Review of minibinder variants against a Saccharopolyspora PASTA domain-containing protein

Target sequence: MRESSGRGRYLDYYGDPRPIPDLVGRTPPEALAVANAVGVEVVVGGPDGDPRPLRRDHGRIQRQHPAAGQPIGQTSWVVVWPAE

Starting binder: SRYRFEYREVDGAVRVTVEVDSEGEVDDAADEAVEDILRRYPDERPIPAFIKVRLRSGEIIWFLVRIRREGDVIRIRIYKQRNYKRMLEEALAQ

All structures and binding effects described here were computed, and none were measured.

1. I74L was predicted to be a neutral change. On binder strand 5, I74 had only grazed target R7 and G8, whereas L74 formed a backbone-to-backbone hydrogen bond with G8. That bond brought no evident benefit, and the starting design remained the incumbent.

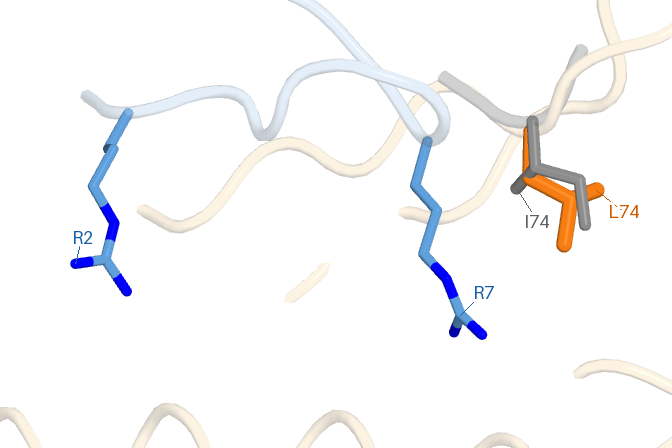
I74L near target R2 and R7, with the old side chain gray, the new one orange and target residues blue. These views use one predicted model apiece and draw its polar contacts as dashes; some don't hold up in repeat predictions, and the text doesn't count them.

2. The A91G variant was a stronger predicted binder than the incumbent and replaced it. In helix 2, A91 had rested against target H65 and W81. Glycine gave up those contacts but kept the backbone hydrogen bond to target R63. Binder E90 now touched and hydrogen-bonded to H65, and binder L92 reached W81, so removing the methyl group may have let the helix end settle against these rings.

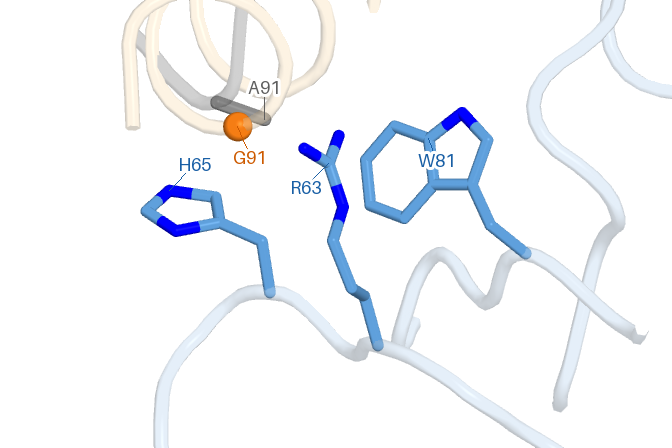
A91G with target R63, H65 and W81.

3. With L92P, the modelled complex seemed far more loosely bound, and the variant was dropped. L92 had lain against target W81, but proline made no lasting contact. The hydrogen bond from binder G91 to target R63 also disappeared, as did the contact of binder I47 with target P53. Proline lacks an amide hydrogen and probably distorted the end of helix 2.

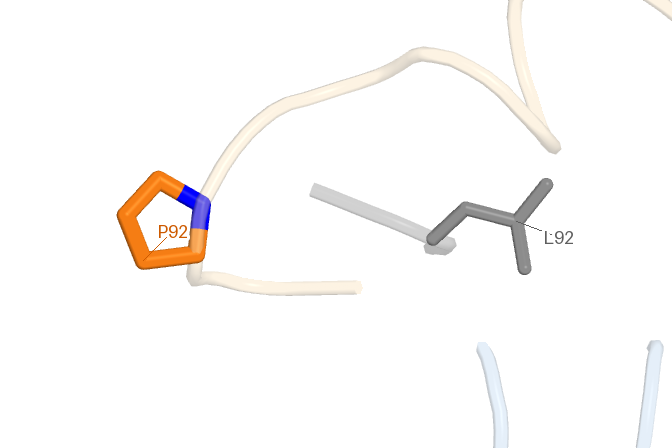
L92P, with the old binder laid onto the new pose and no target residue near enough to draw.

4. R15Y+G24D+Y79L+G91A lowered the predicted affinity and was not kept. On strand 2, Y15 exchanged a salt bridge with target D50 for hydrogen bonds to target R52 and the P51 backbone. L79 still touched target E41 but lost the backbone hydrogen bond to target W77, while position 24 stayed off the interface. Restoring A91 coincided with losing the bond from binder E90 to target H65. That reversal plausibly contributed, although no substitution was isolated here.

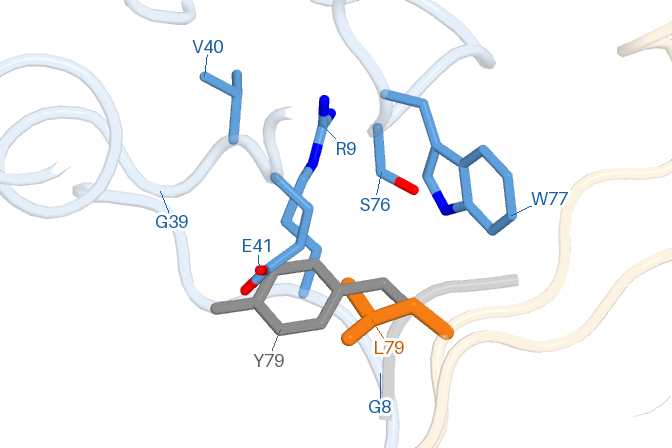
Y79L with target G39, V40, E41, S76 and W77.

5. The prediction for R15H+F50Y+R75M+M87Y was a large setback, so the incumbent stood. F50, on strand 3, had spanned target V43, P51, R52, P53 and W77, but tyrosine no longer reached V43 or W77. Y87 left target W77 and V79 for P66 and T75. H15 and M75 gave up salt bridges to target D50 and E3, respectively. Weaker coverage of the hydrophobic surface around W77 was a likely cost, though the blame could not be divided.

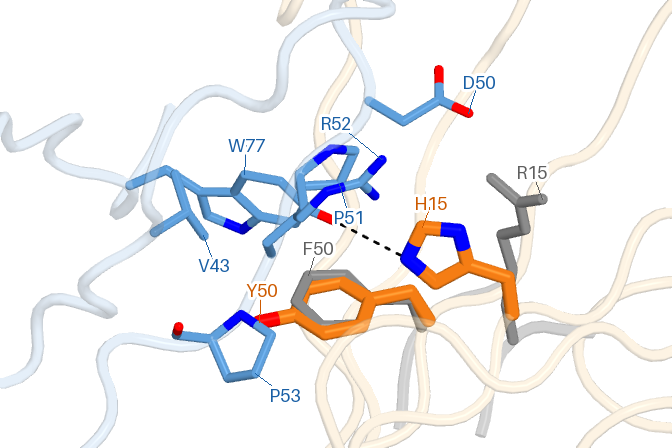
F50Y and R15H with target V43, D50, P51, R52, P53 and W77.

6. The R66T variant was computed to bind more weakly than the incumbent and was discarded. From strand 4, R66 had lain alongside target E41 and formed a salt bridge with it. Threonine made no stable target contact, presumably being too short, and it had no charge to offer the carboxylate.

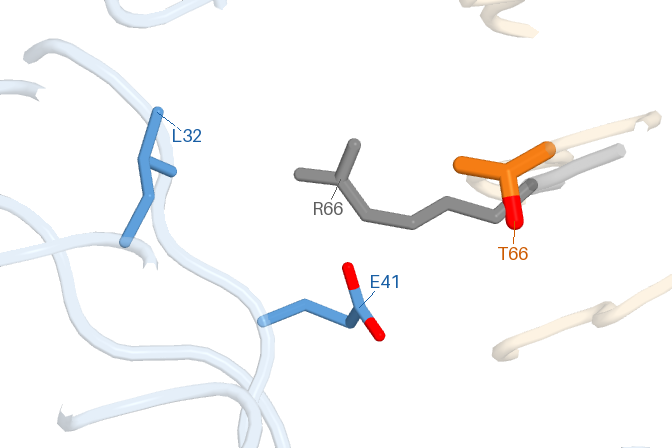
R66T with target L32 and E41.

7. With I78Y, the predicted complex seemed about as tightly bound, and the incumbent stayed. This strand 5 position gained a contact with target S4, while binder Y79 lost its backbone hydrogen bond to target W77. The contact between binder I47 and target P53 also vanished, which suggested that losing it need not be costly.

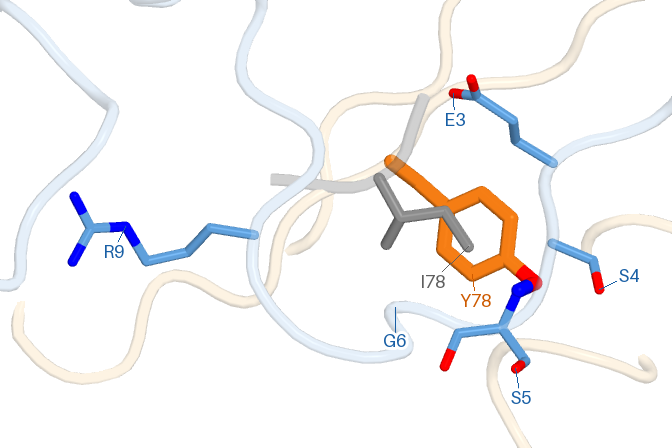
I78Y with target E3, S4, S5, G6 and R9.

8. V10M+F50N+L88I+E90Y made the binder much less potent in the prediction and was rejected. N50 replaced the broad aromatic contact with a hydrogen bond to the target P51 backbone. M10 moved from target R52 to D50, I88 from target G49 to V79 while retaining W81, and Y90 lost the hydrogen bond to target H65. Binder K52 also lost its salt bridge to D50. A small polar residue seemed a poor substitute for F50, but the other substitutions confounded that reading.

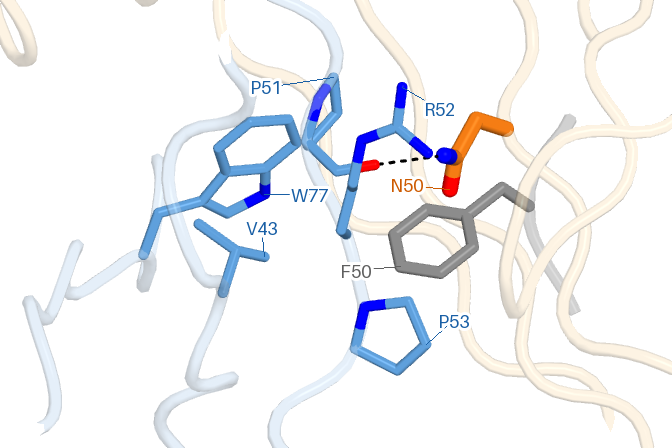
F50N with target V43, P51, R52, P53 and W77.

9. L88M was a predicted setback and was not carried forward. In helix 2, leucine had sat against target G49 and W81, whereas methionine met G45 and W81. These similar contacts did little to explain the loss, though branched leucine may have fitted the surface better than a flexible chain.

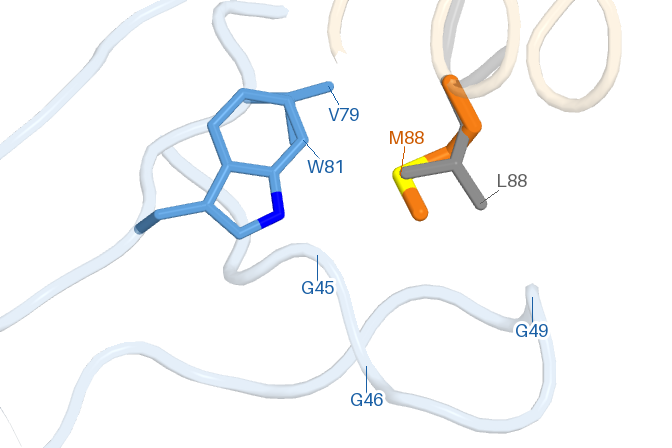
L88M with target G45, G46, G49, V79 and W81.

10. The D11W variant was a weaker modelled binder than the incumbent, which was retained. From its loop, D11 had formed salt bridges with target R52 and R55 and touched P53. Tryptophan leaned on target D50 and R52 instead, and binder V10 lost contact with R52. Aromatic bulk apparently could not replace a negative charge beside these arginines.

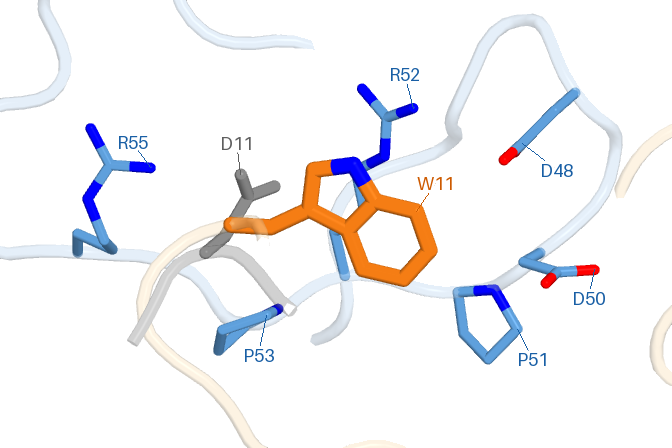
D11W with target D50, R52, P53 and R55.

11. With R66S, the computed complex seemed more loosely bound, and the variant was set aside. Like threonine, serine lost both the salt bridge and the close contact with target E41. New contacts from binder V73 to target S5, and from binder M87 to target H65 and V78, did not compensate. Both results pointed to a need for a long, basic side chain near E41.

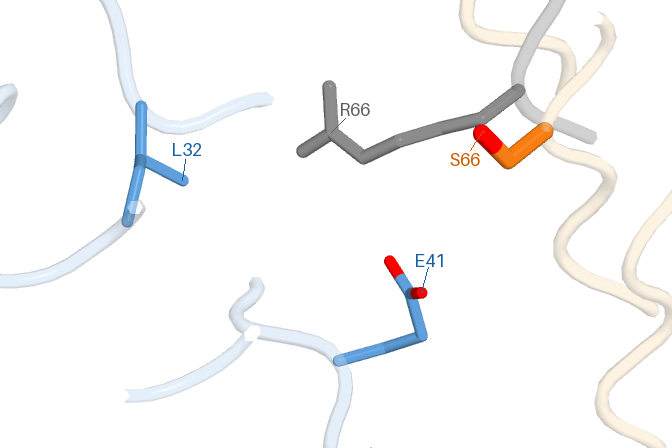
R66S with target L32 and E41.

12. Y79T raised the predicted affinity and became the incumbent. On strand 5, tyrosine had contacted target E41 and hydrogen-bonded to target W77 through its own backbone. Threonine kept the E41 contact, also hydrogen-bonded to W77, and reached target M1 and S76. A compact side chain that favors strands and carries a hydroxyl may have suited this partly polar spot.

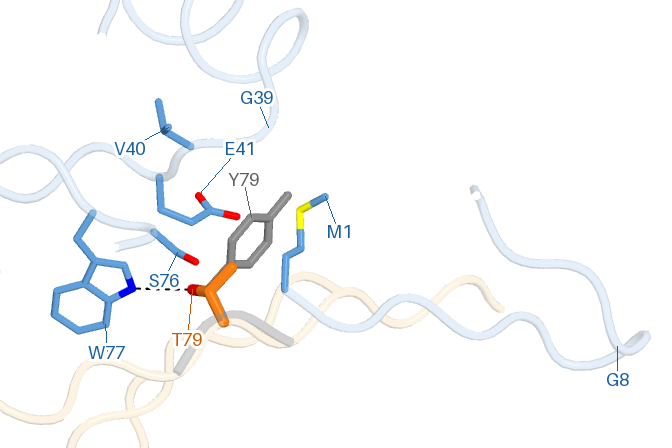
Y79T with target M1, E41, S76 and W77.

13. D11E+F50V+F63W+E90R was predicted to be a large setback and was dropped. The binder shifted on the target, and V50 retained only target P53 from the phenylalanine's patch. E11 kept the salt bridge to target R52 but not to R55, R90 lost the hydrogen bond to target H65, and W63 remained marginal. Binder K52 and R66 lost contacts with target D50 and E41, respectively. Replacing F50 again accompanied a large loss, and again it was not the only change.

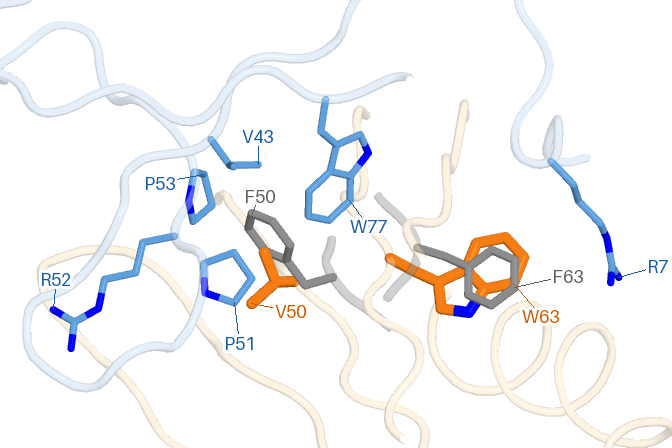
F50V and F63W with target R7, V43, P51, R52, P53 and W77.

14. The R15Q variant was about level with the incumbent in predicted binding and was not adopted. Glutamine lost the salt bridge to target D50 and only brushed D50 and R52. Binder K80 and Q81 gained hydrogen bonds around target S76 and W77. The bridge appeared dispensable, perhaps because binder K52 also paired with D50 or because the new bonds offset it.

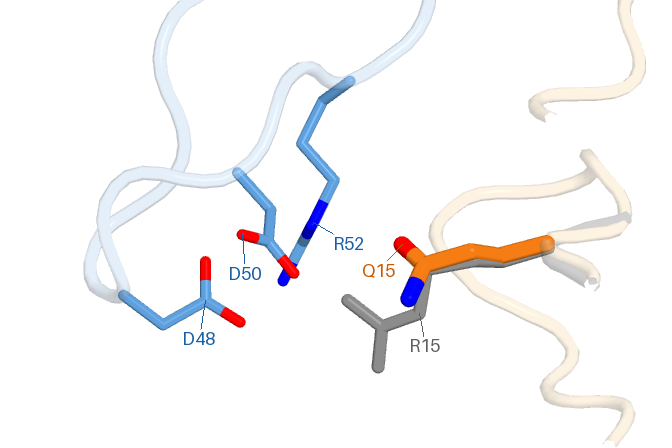
R15Q with target D48, D50 and R52.

15. With D72G, the modelled complex seemed just as tightly bound, leaving the incumbent in place. Neither residue at this binder loop position held a contact with the target, consistent with the lack of effect.

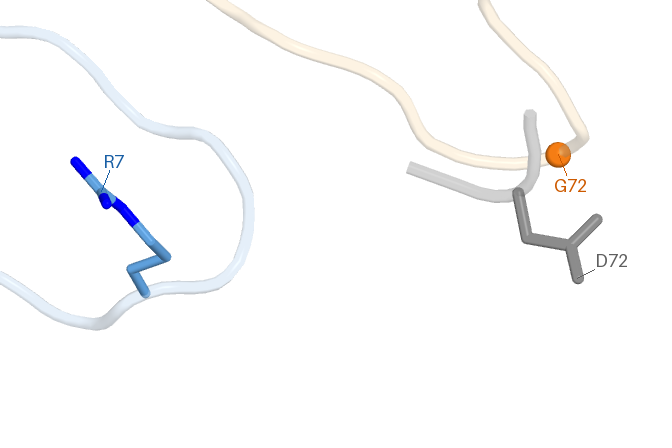
D72G with target R7.

16. P48L+E59Q+I78V+Y84F made the binder more potent in the prediction and became the incumbent. In helix 2, F84 kept the tyrosine's contacts with target D50, P51, W77 and V79 and added V43, G45 and G49. V78 exchanged a backbone hydrogen bond with target R2 for contact with target Y10. L48 only grazed target P53, as proline had, and position 59 stayed clear of the target. Losing the hydroxyl may have seated ring 84 better on a largely nonpolar surface, but Y84F was never tested alone.

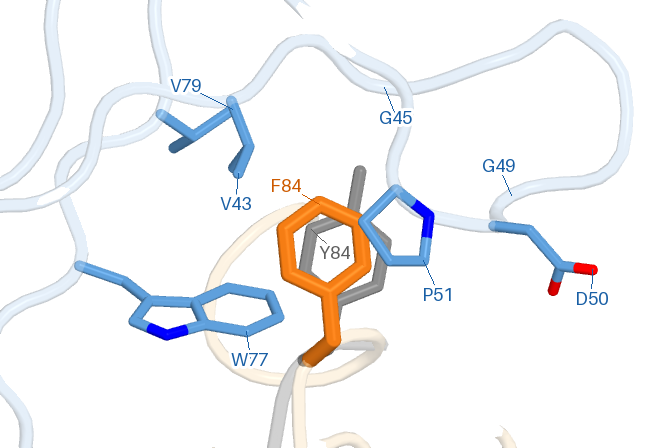
Y84F with target V43, G45, G49, D50, P51, W77 and V79.

17. V10I+L64R+I76V+L92E was a neutral change in the prediction and was not kept. On strand 4, R64 preserved the leucine's contacts with target E41 and W77 and formed a salt bridge to E41, while binder R66 lost its hold there. One arginine may simply have stood in for the other. I10 still met target R52, and E92 still met target W81. V76 touched target R9 and gained a backbone-to-backbone hydrogen bond with target Y10.

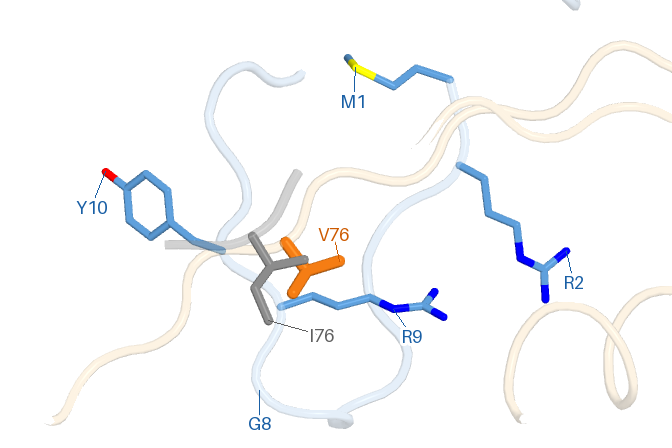
I76V with target M1, R2, G8, R9 and Y10.

The best design was variant 16, carrying P48L+E59Q+I78V+Y79T+Y84F+A91G relative to the start. Its predicted binding was far better than that of the starting binder, and its interface was modelled with confidence.

Final binder: SRYRFEYREVDGAVRVTVEVDSEGEVDDAADEAVEDILRRYPDERPILAFIKVRLRSGQIIWFLVRIRREGDVIRIRVTKQRNFKRMLEEGLAQ

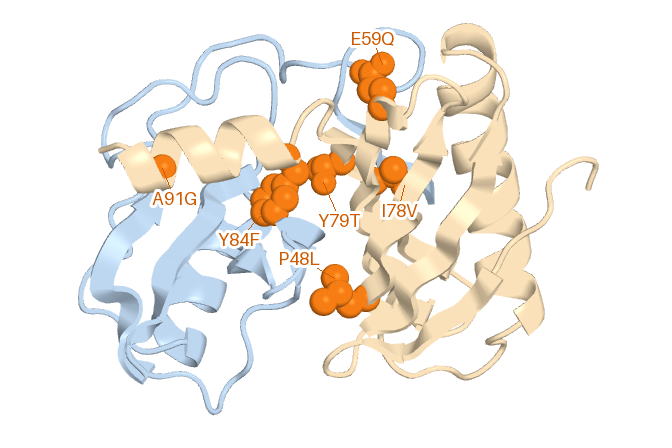
The whole final complex, with the target pale blue, the binder pale orange and side chains that differ from the start as orange spheres.

Overall, the predictions favored hydrophobic coverage of target V43, P51, W77 and V79, shared among binder F50, W62, L64, F84 and M87. Phenylalanine looked best at 50 and 84, although both positions changed only alongside others. Near target R63, H65 and W81, the predictions preferred leucine to methionine at binder position 88 and glycine to alanine at 91, with E90 hydrogen-bonding to H65. Threonine was favored over tyrosine at 79, beside target E41 and W77.

Around that core, the predictions favored an acidic residue at binder position 11 facing target R52 and R55, and an arginine within reach of target E41, supplied by binder R66. Binder K52 paired with target D50, while the additional bridge from binder R15 appeared optional. They argued against proline at 92, tryptophan at 11, short uncharged residues at 66 and, less conclusively, replacing F50. Isolated new contacts with the target's N-terminal segment brought no clear predicted gain.